The target was a CENP-V/GFA domain-containing protein from Orbiliaceae.

Target sequence: MSNPTPLQATCLCRTNTIQIPTTLPLTAHVCHCTTCRTSHGTLFAMHTDLEVLPFSESSPPSTFRVYQSSQDSGKAYFCGTCGTYMFASYFYMREGARHEGFCVSTGCVSLSDSYKSENPTTKLEDVLSVDFHCIIKDTIDGGASPWAGDWSKETQVQFHGNWEEPPMPSQEDAEELGRKYVYPAGRKELDGWCRCKNVKVRITREDTTKKYKTGVCACDSCRLATGTDVATYTWVPRDNAFFVTKSENGEEQIQEWPTIWDDATKAKFGNMIVFESTPGKVVWGACGTCGARIFYQRYGKTFNNGKDLVEPLTALFGADDTQGIMHLDFLDWAVSEDGIYWAEEAEKAGRAGIMTRNVNLMYQKWVKGLQSRA

Starting minibinder: MSELIAGAKKHRDPYAMEPVMMEFAKQKGIDLDIKESEIGDFLNFTQEQFEEFLNMDDSEESLEKLIKKDFAK

The two are predicted to dock like this:
Amino acid sequence: MSNPTPLQATCLCRTNTIQIPTTLPLTAHVCHCTTCRTSHGTLFAMHTDLEVLPFSESSPPSTFRVYQSSQDSGKAYFCGTCGTYMFASYFYMREGARHEGFCVSTGCVSLSDSYKSENPTTKLEDVLSVDFHCIIKDTIDGGASPWAGDWSKETQVQFHGNWEEPPMPSQEDAEELGRKYVYPAGRKELDGWCRCKNVKVRITREDTTKKYKTGVCACDSCRLATGTDVATYTWVPRDNAFFVTKSENGEEQIQEWPTIWDDATKAKFGNMIVFESTPGKVVWGACGTCGARIFYQRYGKTFNNGKDLVEPLTALFGADDTQGIMHLDFLDWAVSEDGIYWAEEAEKAGRAGIMTRNVNLMYQKWVKGLQSRA
Amino acid sequence: MSELIAGAKKHRDPYAMEPVMMEFAKQKGIDLDIKESEIGDFLNFTQEQFEEFLNMDDSEESLEKLIKKDFAK
Repeated sequence: MSNPTPLQATCLCRTNTIQIPTTLPLTAHVCHCTTCRTSHGTLFAMHTDLEVLPFSESSPPSTFRVYQSSQDSGKAYFCGTCGTYMFASYFYMREGARHEGFCVSTGCVSLSDSYKSENPTTKLEDVLSVDFHCIIKDTIDGGASPWAGDWSKETQVQFHGNWEEPPMPSQEDAEELGRKYVYPAGRKELDGWCRCKNVKVRITREDTTKKYKTGVCACDSCRLATGTDVATYTWVPRDNAFFVTKSENGEEQIQEWPTIWDDATKAKFGNMIVFESTPGKVVWGACGTCGARIFYQRYGKTFNNGKDLVEPLTALFGADDTQGIMHLDFLDWAVSEDGIYWAEEAEKAGRAGIMTRNVNLMYQKWVKGLQSRA
Repeated sequence: MSELIAGAKKHRDPYAMEPVMMEFAKQKGIDLDIKESEIGDFLNFTQEQFEEFLNMDDSEESLEKLIKKDFAK
């Protein structure tokens, strides 16, 4: 009996479903750097290491769009239909030499149908694990690292603030970054950007004591839309959410958040990829140039007071290396009754052991810790 | 309606259940047991209820049965 190709990767819309010939087990890394966060629209990226991409970079599948920030940078490959960031090539320095790496977004990965048929009791979490977190200090305030990581000694996961320093020895070190960080007083606006900066969003408030609810979700749709096993959203009244565009002469223009995403609207706002996942009801937006996840929007969804509700991806805010990314002065980090939203989806998919089980536990503790410090 | 139900199930988005159920309830005059929250009114549903939605056929009859069982006042 021949060995089946063990993995596949799938975007949200399934247009890009690609078999990945590789050997198991695999490792993934969790990157907290500004580029990775803005590439996915997530508080960190999860990238599964590949020896090679399952396609030629000189002739990628026509169903991908490709983003490259410069001629000398690696490439990001995202679905041209739904915007899911699926694959990347990248360069890194080791001992003075430049090396090339390849990855698939971990949230897009599953065991292939043929592998599951021959190995019905094997779960993805049995053959894929996180080996390190990196570049945590790009977040300035530690970001999600205190709850995204399994800091227990039994797992042997390493945590790098940056590549020039020794690994961070404990969860307390990551938490201390957040405790030390002081946000500017009286902020009435937060700005956010995709990786390529073609899409800029702004949220506003009149009352600086009011914070916007922000939540973490592990459902299959969130995972496939972002390429990351958990995604984070801020619930904002549409009247307080805007796109910021530039005129031909460079002048910023504040634009109302759309109530409908027709073709003219998509073109106006960064050539937005808008995927209608539920006909007439639910859309996902991604930057048409770089594939960053920008928003989730349920048409007609309102707050109790009748104001329209929109859901930008939280990780876009302040992602320019000038401020902490958790925005504790502006955002009210919510828990569900049992932790993050829809964590059981990851258990049923056989992937919760990679990250989500730990996140579900540690996020609750982190939020409780915030409340005791206030 | 059947196409809307199928669309809501296709991508395994639990939050797509709500607009489908609200549309159906409006058309049929069903009063939904909506939970108030700080982030807007929503149907209060469980993992098991989401799986029931995913596993039912795409018929209005099956949706009506689910709504009247677990989501109507």

Every structure and binding outcome described here was computed rather than measured.

Under the binder swap F45W, predicted affinity for the target fell sharply. Phe45, in a binder loop, had rested against target Trp342, and with tryptophan there the mutant could not be placed reliably on the target. The larger ring probably did not fit the available space. The starting design remained the parent sequence, the one on which the next mutant was built.

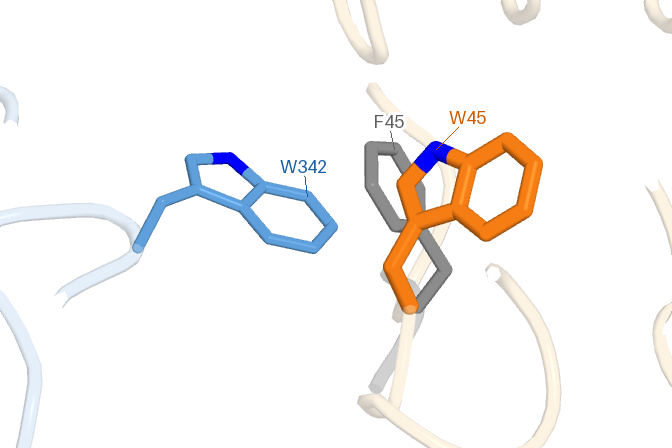
F45W beside target Trp342, with the old side chain in gray, the new one in orange and the target residue in blue. Throughout, dashed lines are the polar contacts of just the one model drawn; some don't hold up in repeat predictions, and the text doesn't count them.

The G40L+F45V+Q47V mutant was predicted to be a far weaker binder than the parent sequence. In the binder loop, Gly40 had skimmed target residues Lys301 to Asn304, and Phe45 had met target Trp342. Gln47, in binder helix 3, had lain against target Trp342, Glu344 and Glu345, hydrogen bonding to the last. Lost loop flexibility or lost contacts could each have mattered, but no trustworthy complex emerged and no single swap could be blamed.

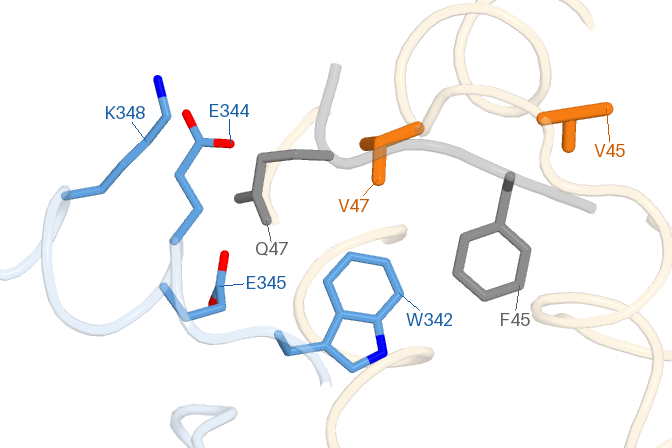
Q47V and F45V, overlaid on the parent's pose, near target Trp342, Glu344, Glu345 and Lys348.

After V20G, the binder was expected to bind much more loosely. Val20, in helix 2, had only grazed target Thr278, and glycine made no lasting contact. Farther away, binder His11 lost its backbone hydrogen bond to target Ser221, and binder Asp13 let go of target Tyr296. Since glycine tends to destabilize helices, the swap may have unsettled the structure that positioned those residues.

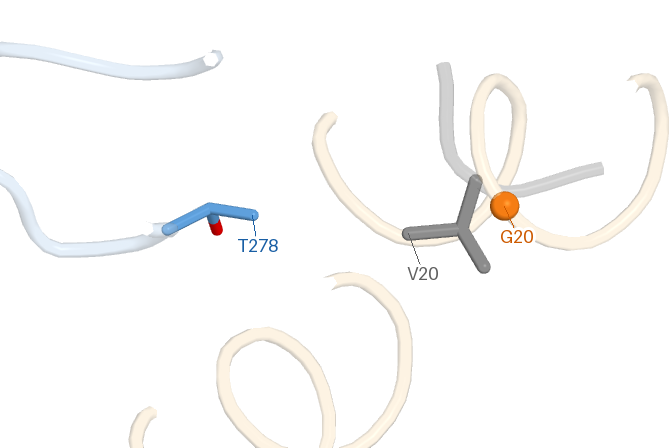
V20G next to target Thr278.

In the presence of P19E, modelled binding appeared enhanced. Pro19, in binder helix 2, had leaned on target Lys281, whereas glutamate lay against target Arg298 and formed a salt bridge with it. An acid plausibly suited this basic patch, and removing proline may also have steadied the helix. Other contacts shifted too: binder Ile39 reached target Phe303, for example, while binder Leu4 left target Lys281. This mutant became the parent sequence.

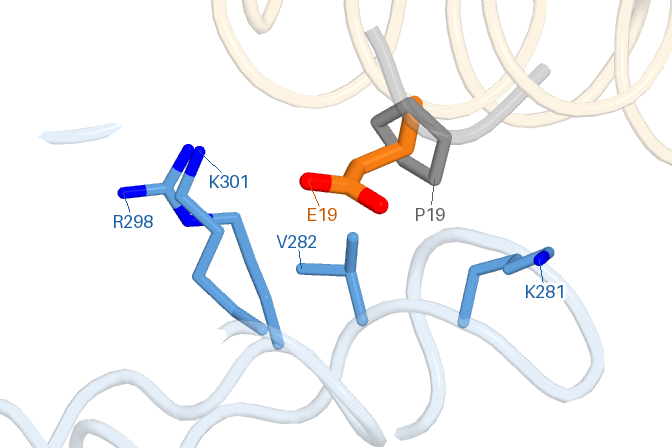
P19E among target Lys281, Val282, Arg298 and Lys301.

K10D+D13V+E23Q gave what was predicted to be a much poorer binder, with no dependable placement on the target. Binder Lys10, in helix 1, had hydrogen bonded through its backbone to target Arg14. Asp13, in the following loop, had touched target Ser221 and hydrogen bonded to target Tyr296, while Glu23 in binder helix 2 had paired with target Lys281. Valine has no polar side chain and glutamine no charge, so either loss could have contributed.

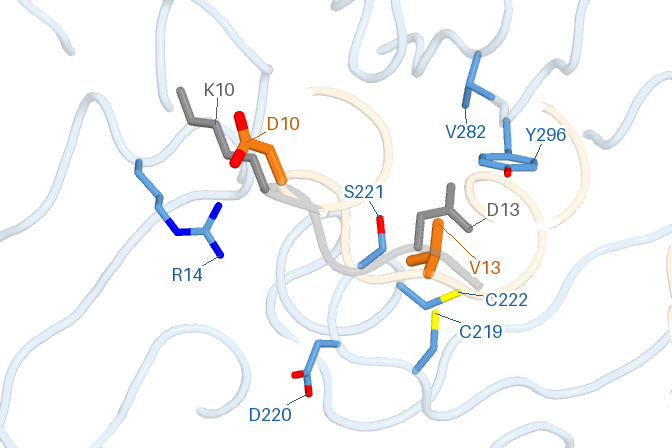
D13V and K10D, overlaid on the parent's pose, with target residues including Arg14, Ser221 and Tyr296.

Under Y15L+I39M+E51H, computed affinity dropped steeply. Tyr15, in binder helix 2, had contacted target Arg298 and Trp342, and the binder's loop residue Ile39 had nestled against target Lys213, Trp235 and Phe303. Glu51, in binder helix 3, had only brushed target Lys348. Two well-packed side chains thus changed shape at once, but without a credible model of the complex the cause stayed unresolved.

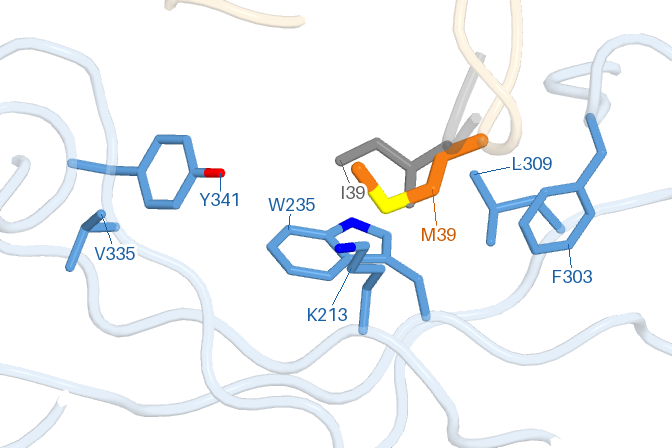
I39M with nearby target residues including Lys213, Trp235, Phe303 and Leu309.

The R12K mutant came out weaker than the parent sequence in the prediction. Arg12, in the loop after binder helix 1, had formed salt bridges with target Asp220 and Glu345. Lysine kept only the link to Asp220, and binder Gln47 also lost a hydrogen bond to the backbone of target Glu345. Positive charge alone seemed insufficient here, perhaps because arginine's longer reach and broad guanidinium group were needed to span both acids.

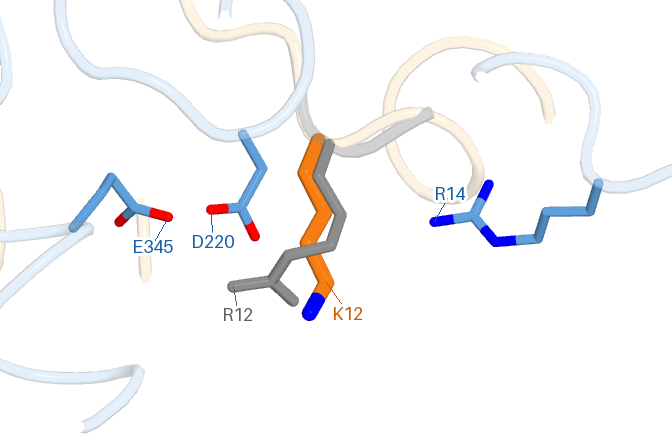
R12K near target Arg14, Asp220 and Glu345.

After E38D, the binder was predicted to bind about as before. The shorter acid in this binder loop kept the salt bridge to target Lys213 and also rested against it. Among other shifts, binder Glu19 gained a salt bridge to target Lys301, while binder Ile39 lost touch with target Phe303. Either acid apparently served, and the swap was not carried forward.

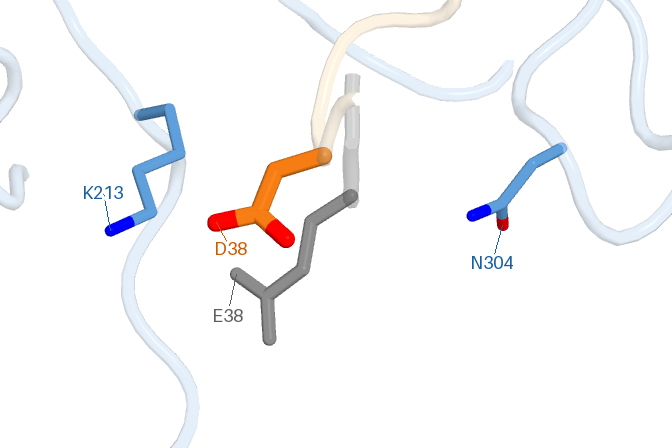
E38D beside target Lys213 and Asn304.

With F45I present, binding appeared stronger in the model. Isoleucine sat against target Trp342 just as phenylalanine had, and the only added contact was a distant one, between binder Leu4 and target Thr278. The contacts therefore offered little explanation. Given the earlier tryptophan result, a moderately sized hydrophobic side chain may have fitted this loop better than a ring. The swap joined P19E in the parent sequence.

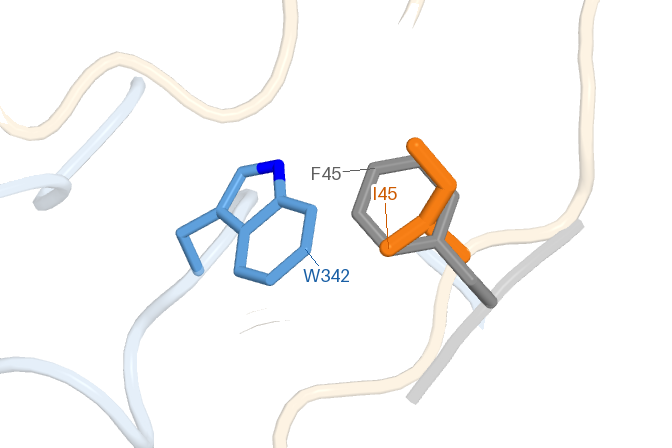
F45I against target Trp342.

E38D+I39T+Q47S left the binder on par with the parent sequence in predicted affinity. In the binder loop, Asp38 held the salt bridge to target Lys213, while Thr39 gave up that lysine but still met target Trp235 and Phe303. Binder Ser47 no longer reached target Trp342, yet hydrogen bonded to target Glu345 and Lys348. These polar contacts may have offset the losses, which included the salt bridge from binder Arg12 to target Glu345. None of the swaps was kept.

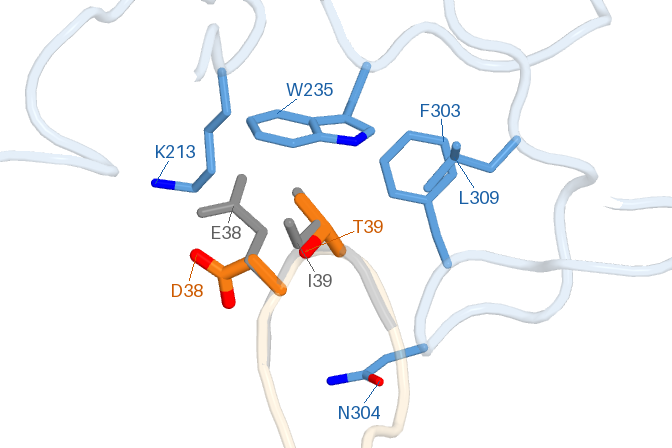
I39T and E38D among target Lys213, Trp235, Phe303, Asn304 and Leu309.

Under T46Y, predicted affinity went down a long way. Thr46, in the loop just before binder helix 3, had made only glancing contact with target Trp342, and tyrosine found no stable partner. Binder Ile45 came away from that tryptophan as binder Leu43 moved onto it, and backbone hydrogen bonds from binder His11 to target Ser221 and from binder Asp41 to target Lys301 disappeared. Threonine often caps the start of a helix, so replacing it may have rearranged the loop.

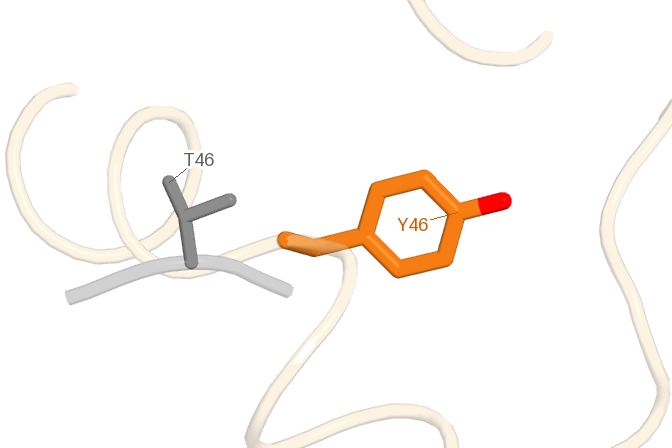
T46Y, with no target residue close enough to be drawn.

Built from the same parent sequence, the L4G+H11I+D13F mutant was computed to be by far the weaker binder. In binder helix 1, Leu4 had touched target Thr278 and Lys281, while His11 had lain against target Leu12, Phe275 and Ser277 and hydrogen bonded to target Ser221 and Ser277. Binder Asp13 had bonded to target Tyr296. No convincing bound arrangement was found. As with D13V, a hydrophobic residue at position 13 accompanied a large loss, though neither swap was tested alone.

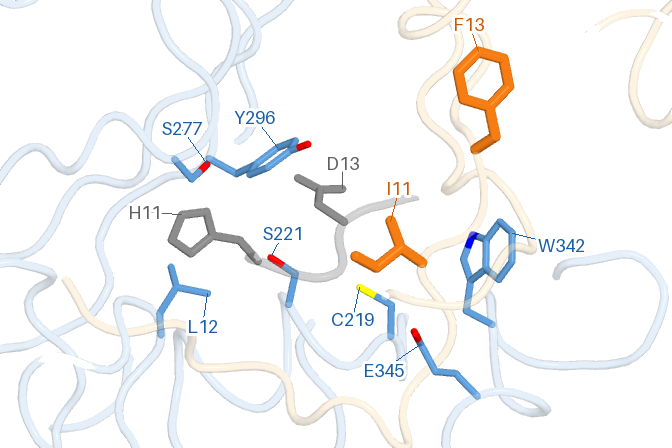
H11I and D13F, overlaid on the parent's pose, with target residues including Leu12, Ser221, Ser277 and Tyr296.

After E3V+L4Q+Q47T, the binder was expected to hold the target more loosely. In binder helix 1, Val3 settled against target Pro279, and Gln4 hydrogen bonded to that proline's backbone while leaving target Lys281. In binder helix 3, Thr47 retained only target Glu344, losing Trp342 and Glu345. Binder His11 also lost its bond to target Ser221. Unlike serine earlier, threonine made no replacement hydrogen bonds, which may have been part of the cost.

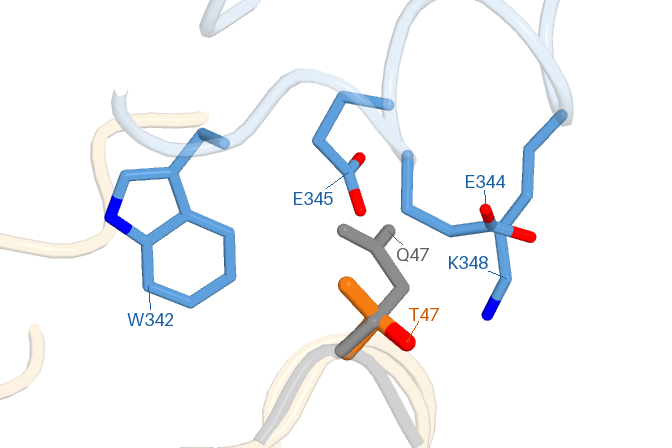
Q47T near target Trp342, Glu344, Glu345 and Lys348.

In the presence of G7S+D41L+F42N, predicted binding improved. Gly7, in binder helix 1, had scarcely met the target, whereas serine hydrogen bonded to the backbone of target Ser277. In the binder loop, Leu41 kept aspartate's backbone hydrogen bond to target Lys301 and added another to target Asn304. Binder Asn42 lightly touched that lysine, where phenylalanine had lacked a steady partner. Because leucine bonded through its backbone, any benefit from it may have come from loop shape. The swaps could not be credited separately, and all entered the parent sequence.

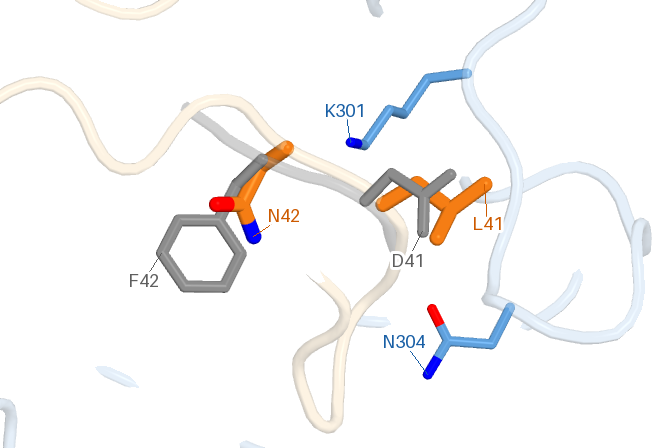
D41L and F42N beside target Lys301 and Asn304.

N42Q produced a binder predicted to be level with the new parent sequence. The longer amide lost asparagine's faint contact with target Lys301, and binder Glu51 no longer rested on target Lys348. This loop side chain seemed to contribute little directly, and the binder kept Asn42.

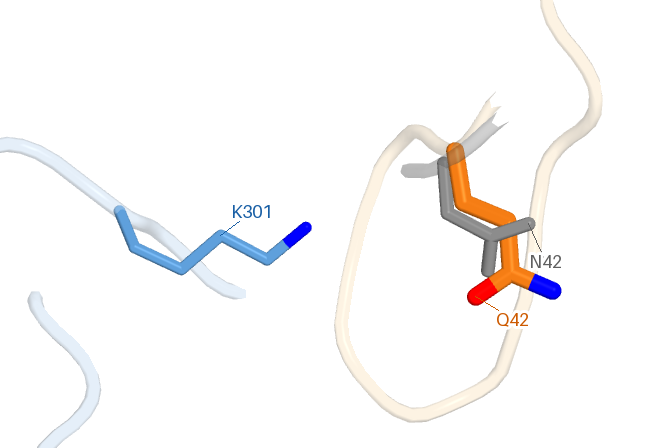
N42Q near target Lys301.

Under Y15Q, computed affinity held steady. Tyr15, in binder helix 2, had pressed against target Arg298 and Trp342 and hydrogen bonded to the tryptophan. Glutamine instead lay against target Tyr296 and Arg298 and bonded to the arginine, while binder Ser7 lost its bond to target Ser277. One set of contacts apparently substituted for the other, suggesting that the ring was dispensable. The swap was not adopted.

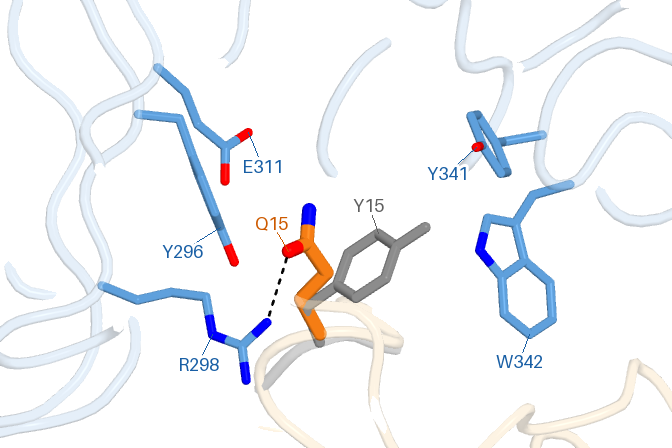
Y15Q with surrounding target residues including Tyr296, Arg298 and Trp342.

The best design overall carried G7S+P19E+D41L+F42N+F45I. Its interface was modelled with confidence, and it was predicted to bind far better than the starting minibinder.

Final sequence: MSELIASAKKHRDPYAMEEVMMEFAKQKGIDLDIKESEIGLNLNITQEQFEEFLNMDDSEESLEKLIKKDFAK

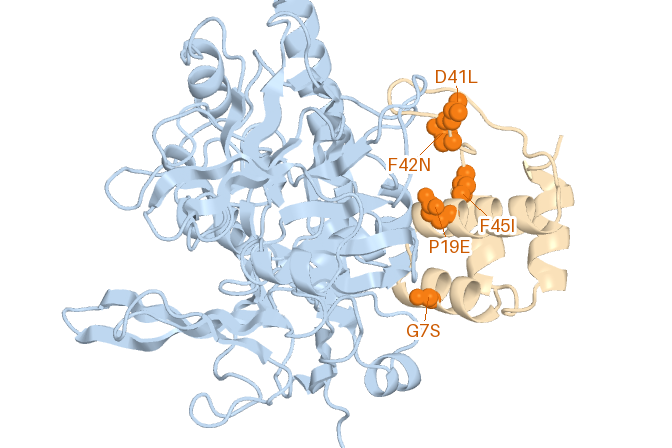
The whole final complex, with the target in pale blue, the binder in pale orange and the side chains that differ from the start as orange spheres.

Taken together, the predictions favored a binder that matched the target's charged patches. Binder Glu18, Glu19 and Glu23 faced the basic cluster of target Lys281, Arg298 and Lys301, with glutamate at position 19 supported by a swap of its own. Either acid at binder position 38 served target Lys213, while arginine was preferred to lysine at binder position 12, opposite target Asp220 and Glu345.

Around target Trp342, the best model placed binder Pro14, Tyr15, Ile45, Gln47 and Phe50. Isoleucine was favored over the aromatic residues tried at position 45, and position 15 accepted either tyrosine or glutamine. Position 47 seemed best served by a side chain that hydrogen bonded to target Glu345. Binder position 39 met target Trp235 with isoleucine or, alongside other swaps, threonine. On the evidence of combined swaps only, the predictions also favored keeping binder His11 and Asp13 and adopting Ser7, Leu41 and Asn42 as a group.

The clearest things to avoid in the binder were tryptophan at position 45, glycine at position 20 and tyrosine at position 46. The last two positions hardly touched the target, so predicted binding appeared to depend also on the residues that held the contacting side chains in place.